# A nanobody against a YlbF family regulator

The target is a YlbF family regulator from Bacillota.

Target sequence: MKQSAHNLNQKIKDLEEVKQYLFYKKVIEEDAEIQKLLAKIKQTQDQMQEALKQKQMSNYQNLKKELAQYRFIFEKHPLLQNYLQYKKDVEQILQEVISVLTWE

Starting nanobody, numbered sequentially along the chain: QVQLVESGGGLVQAGGSLRLSCAASGSISSNNIMGWYRQAPGKQRELVATISSDDLKYYADSVKGRFTISRDNAKNTVYLQMNSLKPEDTAVYYCRHIQGNYRDYYDYWGQGTQVTVSS

In silico complex, binder last:
């Protein structure tokens, strides 16, 4: 996957859709509120795993409810919605490129 | 360097309307996101609405259908039209401006404007 893969990667990065995706990806990565929410999700998942190990089923069910609330807030976050729209656009373009490259 | 100046806050009765403005000045890039956040007493700051430079708009569920974000790119100004205001909308409203590219990221905040909705 010589220079041809590198050249294709450069052409993909030049697309306006990819530039927008990369910018919004950076926005998500740098947003303190979203990063705090992601950390809370991870923390809750770890606590659920520990509750299962300790056979604390009531605590596990309470943590499961908390996790669902954090995920709902995350999935509805407007900055995430911006990112997902541009990600969807890029995924459609890449699917078309892969389809062409795998033509038989 | 980007400076943000908010205006339009104030006291209004429930059911009323306000229009917030945020003017950005300085070194504004063409590719940016502007948005409104709010912070009520004793609560964490929350995102209200965003608008991209290509006019892609998103709203928090709590304001959807009541608030409208818009922008005037020639003036580098973003607006928040707030209708059907509720006491729960009482907060300090902050303008945010994000610009840059995948290598450089710049994030600016206004000083805030108070919105108070009386019952």
């Amino acid at each position: 996957m010589k220079q041809s893969a590198h050249n294709l990667n450069q052409k993909i990065k030049d697309l306006e859709e990819v530039k927008q995706y990369l910018f919004y990806k950076k926005v998500i990565e740098e947003d303190a509120e979203i990063q705090k929410l992601l950390a809370k999700i991870k923390q809750t998942q770890d606590q659920m795993q520990e509750a299962l190990k300790q056979k604390q089923m009531s605590n596990y069910q309470n943590l499961k409810k908390e996790l669902a609330q954090y995920r709902f807030i995350f999935e509805k976050h407007p900055l995430l919605q911006n990112y997902l729209q541009y990600k969807k656009d890029v995924e459609q373009i890449l699917q078309e490129v892969i389809s062409v490259l795998t033509w038989e | 360097q980007v400076q943000l100046v908010e205006s339009g806050g104030g006291l209004v009765q429930a059911g009323g309307s306000l229009r917030l403005s945020c003017a950005a000045s300085g070194s504004i890039s063409s590719n940016n996101i502007m948005g409104w956040y709010r912070q009520a007493p004793g609560k964490q700051r929350e995102l209200v609405a965003t608008i991209s430079s290509d006019d892609l708009k998103y709203y928090a569920d709590s304001v959807k259908g009541r608030f409208t974000i818009s922008r005037d790119n020639a003036k580098n100004t973003v607006y928040l039209q707030m209708n059907s205001l509720k006491p729960e909308d009482t907060a300090v409203y902050y303008c945010r401006h994000i610009q840059g590219n995948y290598r450089d990221y710049y994030d600016y905040w206004g000083q805030g404007t108070q919105v108070t909705v009386s019952s």

All structures and binding effects here are computed from modelled interfaces rather than measured.

## The CDR2 and CDR3 contacts

With Y58T/Y105R, the binder is predicted to bind less tightly than the starting design, which remains the baseline. There, binder Y58 rests on target P78, and binder Y105 lies across target K26, V27 and E30. The mutant has no reliable pose, so the cost of losing these broad rings is only an inference.

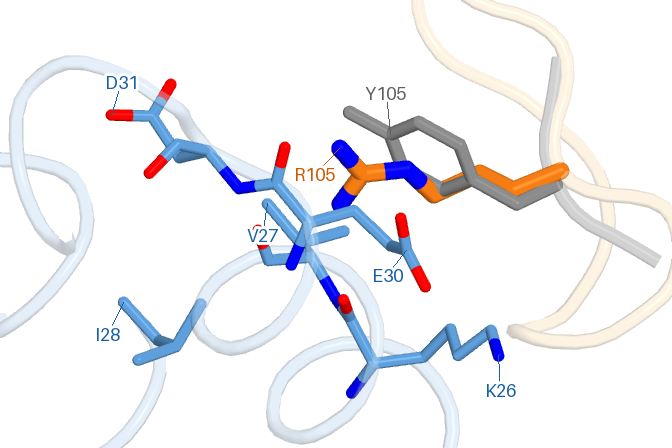
Y105R laid onto the starting pose near target K26, V27 and E30, with the old side chain gray, the new one orange and target residues blue. Only one of the repeated predictions is pictured each time, with dashes for its possible hydrogen bonds; the discussion ignores those that don't recur across predictions.

The prediction for S52D/Y58H is greatly improved binding, and this mutant becomes the baseline. In CDR2, S52 only grazes target Y24, whereas D52 hydrogen-bonds to target Y24 and Y86; a carboxylate is a good acceptor for tyrosine hydroxyls. Binder H58 keeps the P78 contact and adds hydrogen bonds to target Q81 and N82, while binder D54 gains one to target Q20. Either replacement could drive the gain.

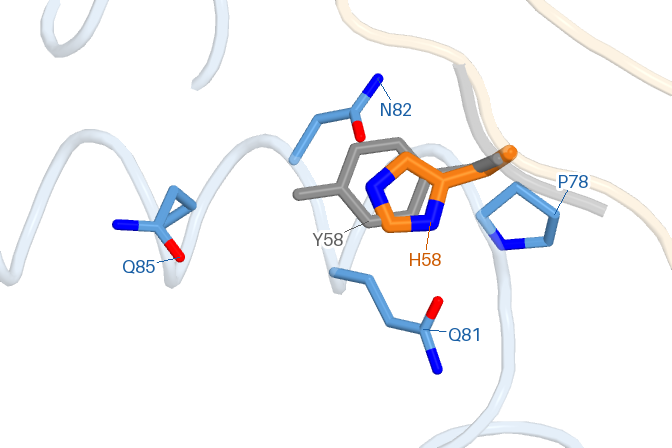
Y58H beside target P78, Q81 and N82.

Assuming the binder acquires N32F/H58L, the complex is expected to be much less stable. Binder N32, in CDR1, has only a faint contact with target F23. Leucine at 58 cannot make histidine's side-chain hydrogen bonds, but without a dependable pose, neither that loss nor the bulk of F32 can be singled out.

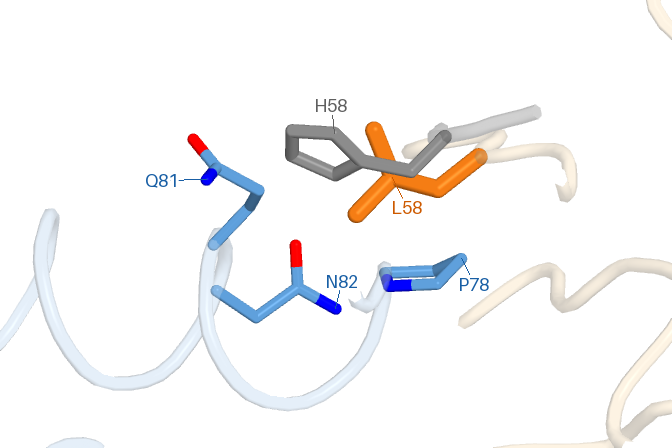
H58L beside target P78, Q81 and N82.

## The patch around target F23

I33L/I98T pushes predicted binding downward. In the baseline, I33 of CDR1 and I98 of CDR3 both cover target F23 and V27, and I33 also reaches Y24 and L79. The mutant docks differently, with L33 against target Q43 and Q47 and T98 skimming Q43. The isoleucines may help anchor the binder on its hydrophobic patch.

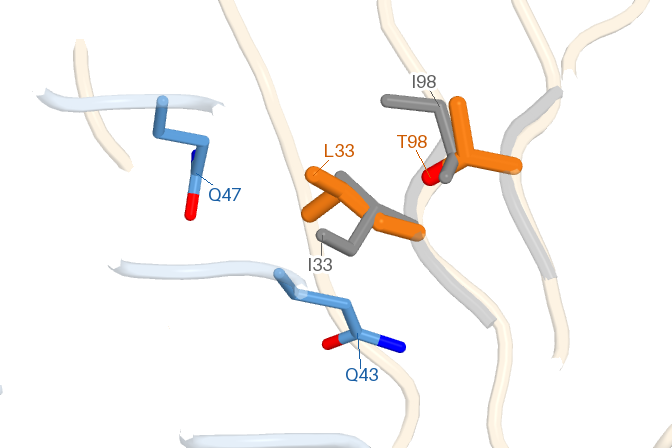
I33L/I98T near target Q43 and Q47, with the old binder laid onto the new pose.

With I98F/Y102W, the modelled binder holds the target far less tightly. Both replacements enlarge CDR3 side chains that already meet the target, I98 at F23 and V27 and Y102 at L22. Crowding is plausible, though no trustworthy pose emerges to show it.

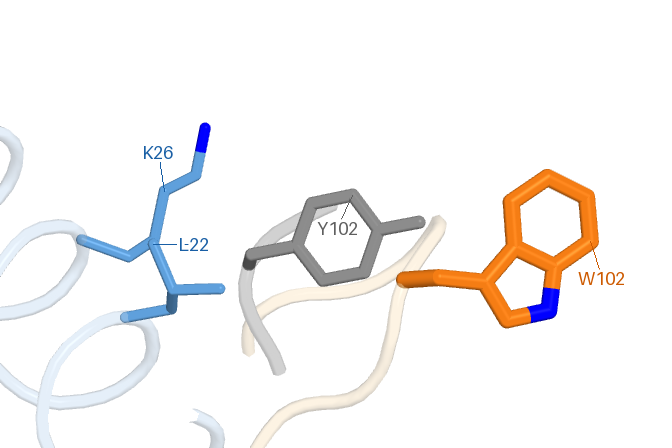
Y102W laid onto the baseline pose near target L22 and K26.

## CDR2 and the surrounding loops

The prediction for D54H/K57H is improved binding, and both replacements enter the baseline. Binder D54 hydrogen-bonds to target Q20 and Y86; H54 instead hydrogen-bonds to E16 and lies against E16 and Q20. Histidine may suit this acidic neighbour better than aspartate does. Binder K57 has no lasting contact, and H57 only brushes target N82. Elsewhere, binder L47 gains contact with target H77, and binder T50 with P78 and L79, while H58 loses its bond to Q81.

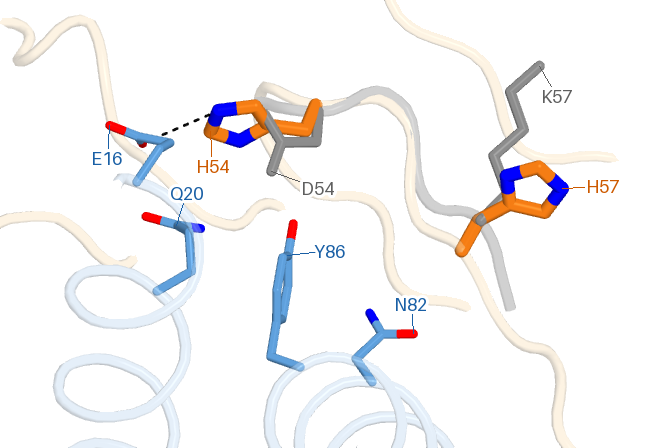
D54H/K57H near target E16, Q20, N82 and Y86.

If the binder takes on D52S/Y59V, the computed complex is much less stable. Reverting to serine removes the carboxylate that bridges target Y24 and Y86, whereas binder Y59 has only a marginal contact with target P78. The aspartate is the likelier loss, but the pose is uncertain and Y59 could also support the nanobody's fold.

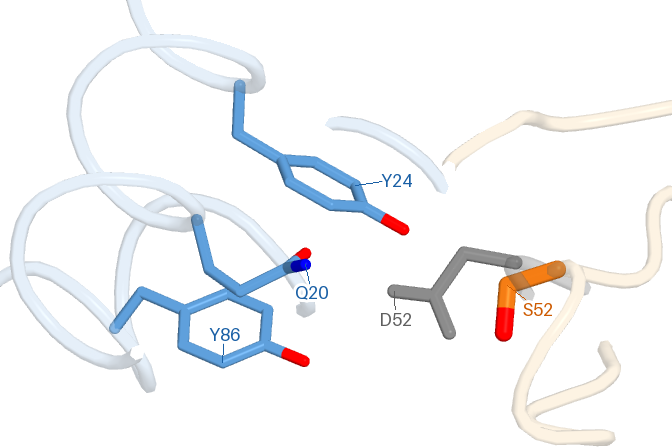
D52S near target Q20, Y24 and Y86.

L56I/G100D sends predicted binding sharply downward. Binder L56 nestles against target N82, Q85 and Y86, with a backbone hydrogen bond to N82; I56 retains just a light touch on N82. Isoleucine branches closer to the backbone and may fit this surface poorly. In CDR3, D100 meets target F23 more fully than glycine does, but puts a charge against a nonpolar ring. Binder L47 and T50 also lose contacts across target H77 to L79, although H58 regains its bond to Q81.

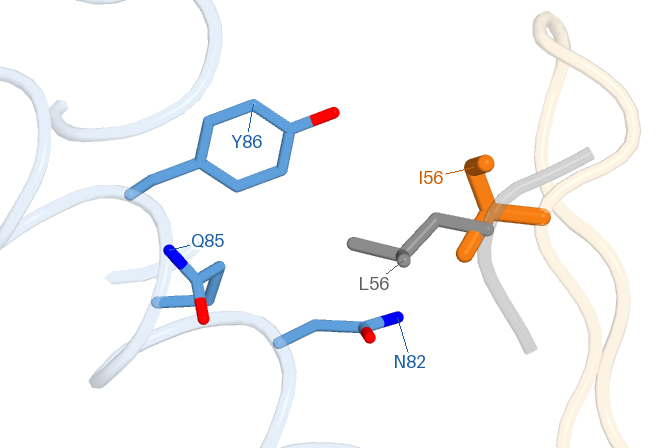
L56I beside target N82, Q85 and Y86.

With D52T/L56I, the binder is expected to bind much less tightly. Binder T52 still touches target Y24 but hydrogen-bonds only to Y86, and I56 keeps Q85 and Y86 while letting go of N82. Binder L47 and T50 again lose contacts across target H77 to L79. Gains elsewhere, including a hydrogen bond from T50 to target N82, apparently do not compensate.

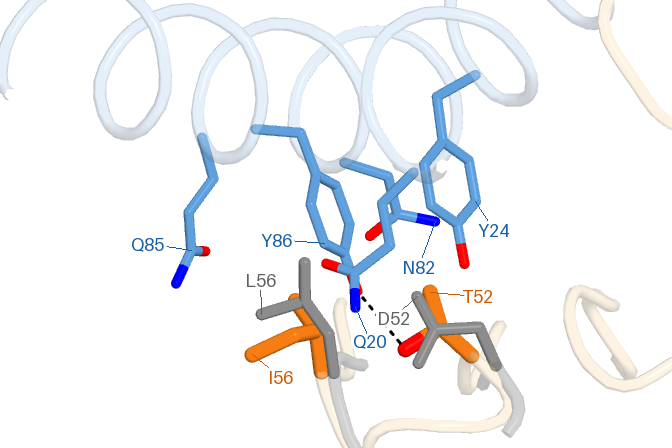
D52T/L56I near target Y24, N82, Q85 and Y86.

The prediction for H54Y/R96Q is severely impaired binding. Tyrosine displaces the histidine paired with target E16, and neutral glutamine cannot keep the salt bridge between R96 of CDR3 and target D31. Both acidic sites may need their partners, but no credible pose is available to separate the effects.

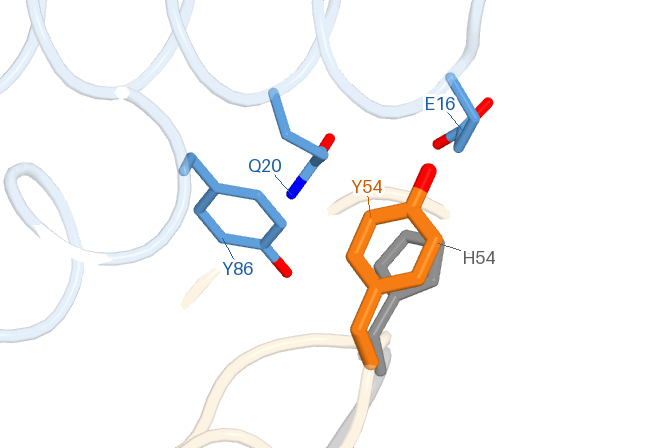
H54Y laid onto the baseline pose near target E16, Q20 and Y86.

Assuming the binder acquires D52T/N101T, the modelled complex is far less stable. Here T52 touches target Y24 but bonds to neither tyrosine. At CDR3 position 101, asparagine and threonine alike just skim target F23 and K26. Binder N31 also loses its hold on target Q20 and F23. Every mutant that gives up D52 fares much worse, which suggests the carboxylate matters, though each carries a second replacement.

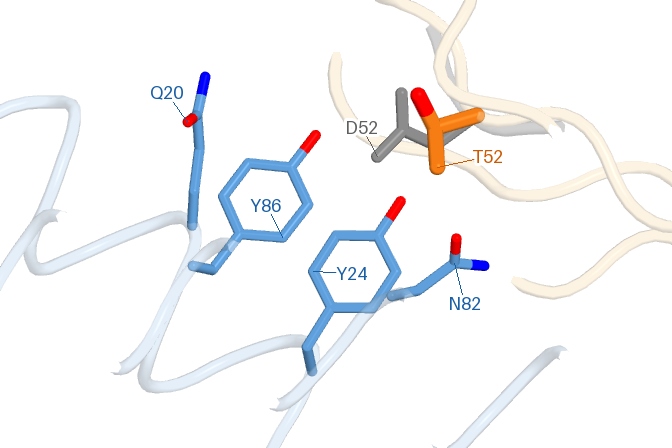
D52T near target Y24 and Y86.

## The contacts with target L22, F23 and the P78 helix

H58M/Y102F pushes predicted binding upward, and the baseline takes both replacements. Binder M58 lies against target P78 and Q81 as histidine does, but without the hydrogen bond to N82, so that bond appears dispensable. Binder F102 keeps tyrosine's contact with target L22. A flexible methionine and a ring without a hydroxyl may suit these surfaces, but the contacts alone do not explain the gain.

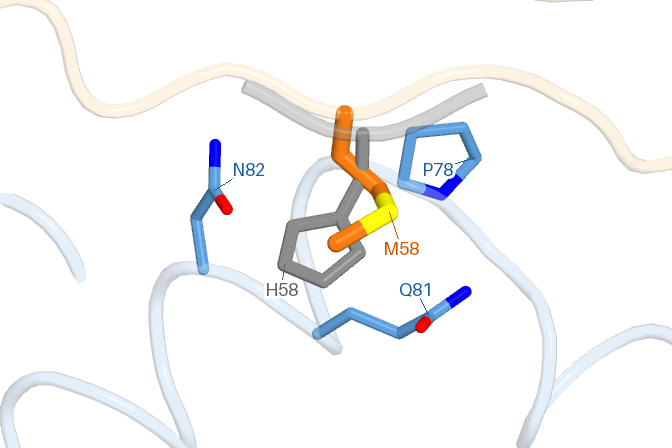
H58M beside target P78, Q81 and N82.

With N31S/I33L, the binder is predicted to bind far less tightly. Binder S31 preserves asparagine's hydrogen bond to target Q20 and its contact with F23. Binder L33, however, reaches only F23, where isoleucine also reaches Y24. Contacts with target H77, P78 and Q85 disappear too, although binder H54 gains a bond to Q20. Both mutants containing I33L fall behind, hinting that side-chain shape matters here.

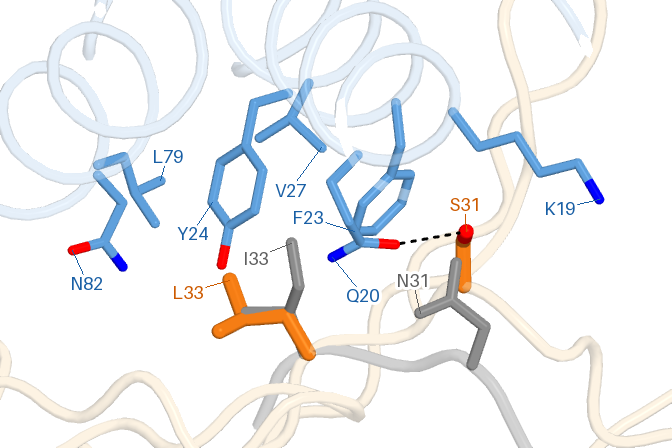
N31S/I33L near target Q20, F23 and Y24.

The prediction for M58L/F102Y is strongly impaired binding. Binder L58 keeps target P78 and Q81 and adds N82, while Y102 still meets target L22. The losses lie elsewhere: binder L47, T50 and L56 part from target L79, P78 and Q85, respectively. Branched leucine may unsettle its neighbours, but the restored tyrosine could contribute as well.

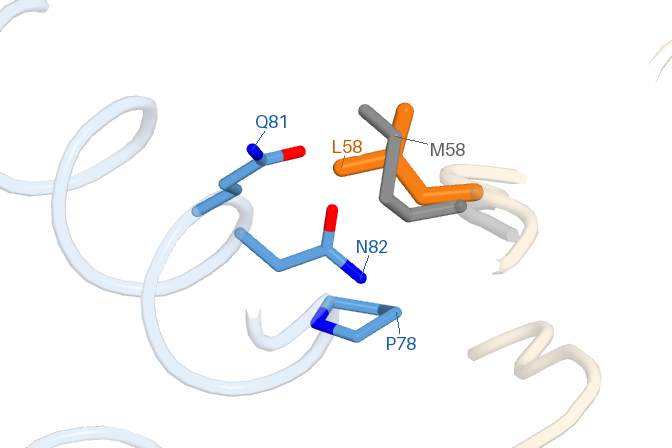
M58L beside target P78, Q81 and N82.

Given L56I/G100E, the complex is expected to be less stable. Binder I56 only glances off target N82 and Y86 and loses leucine's contact with Q85. Binder E100 brings a charged side chain against target F23, and nearby F102 loses target L22. As in the earlier L56I mutants, isoleucine covers less of the helix than leucine.

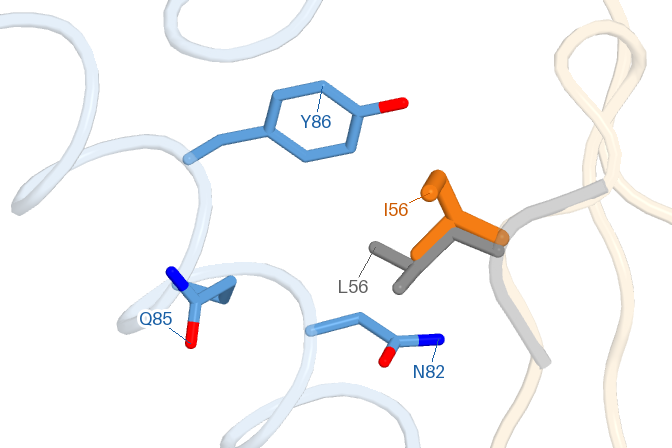
L56I beside target N82, Q85 and Y86.

I98V/G100A drives predicted binding steeply downward. Binder V98, one carbon shorter than isoleucine, scarcely reaches target F23 and V27. Binder A100 makes contact with target F23 and K26, and I33 picks up V27, but contacts with target H77, P78 and Q85 vanish. The patch may need isoleucine's reach, or CDR3 may need glycine's backbone freedom.

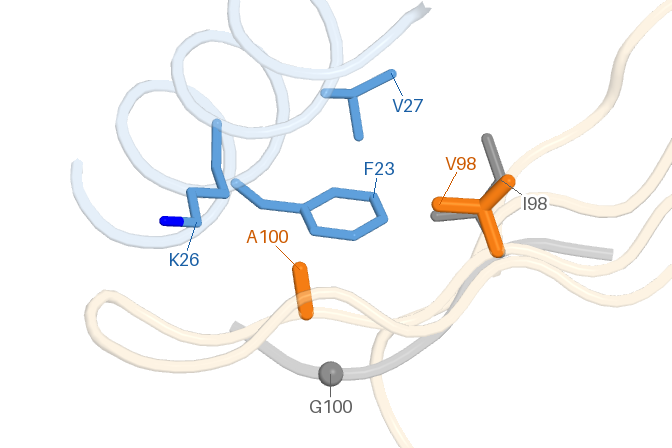
I98V/G100A near target F23, K26 and V27.

## The whole interface

The best design overall carries S52D/D54H/K57H/Y58M/Y102F. Its predicted binding is far better than that of the starting nanobody, with moderate confidence in the modelled interface.

Final sequence: QVQLVESGGGLVQAGGSLRLSCAASGSISSNNIMGWYRQAPGKQRELVATIDSHDLHMYADSVKGRFTISRDNAKNTVYLQMNSLKPEDTAVYYCRHIQGNFRDYYDYWGQGTQVTVSS

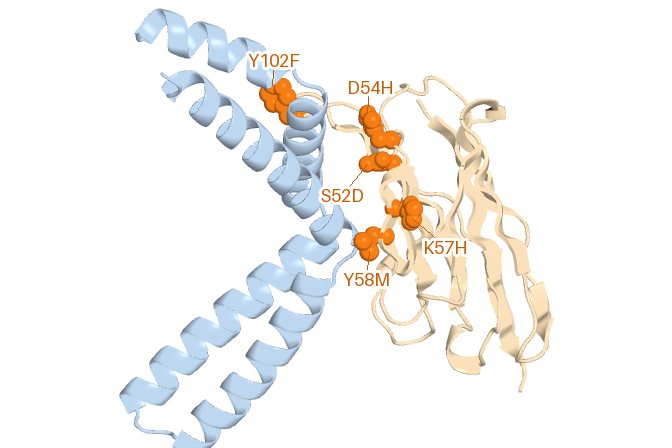
The final complex, with the target pale blue, the binder pale orange and side chains that differ from the start shown as orange spheres.

The predictions favor closely fitted nonpolar side chains over target L22, F23, Y24 and V27: isoleucine at binder 33 and 98, and phenylalanine at 102, with Y105 extending to target K26 and E30. Along the target's P78 helix, they favor leucine at binder 56 and methionine at 58, supported by framework L47 and by T50.

The favored polar partners are binder D52 between target Y24 and Y86, H54 at target E16, and N31 at target Q20. Binder R96 and R45 form salt bridges with target D31 and E33, though R45 is never varied.

The predictions argue against serine or threonine at binder 52, leucine at 33 or 58, isoleucine at 56, resizing I98, and replacing G100. Because every mutant pairs two replacements, these preferences are inferred from combinations, and are best supported where the pattern recurs, as at 52 and 56.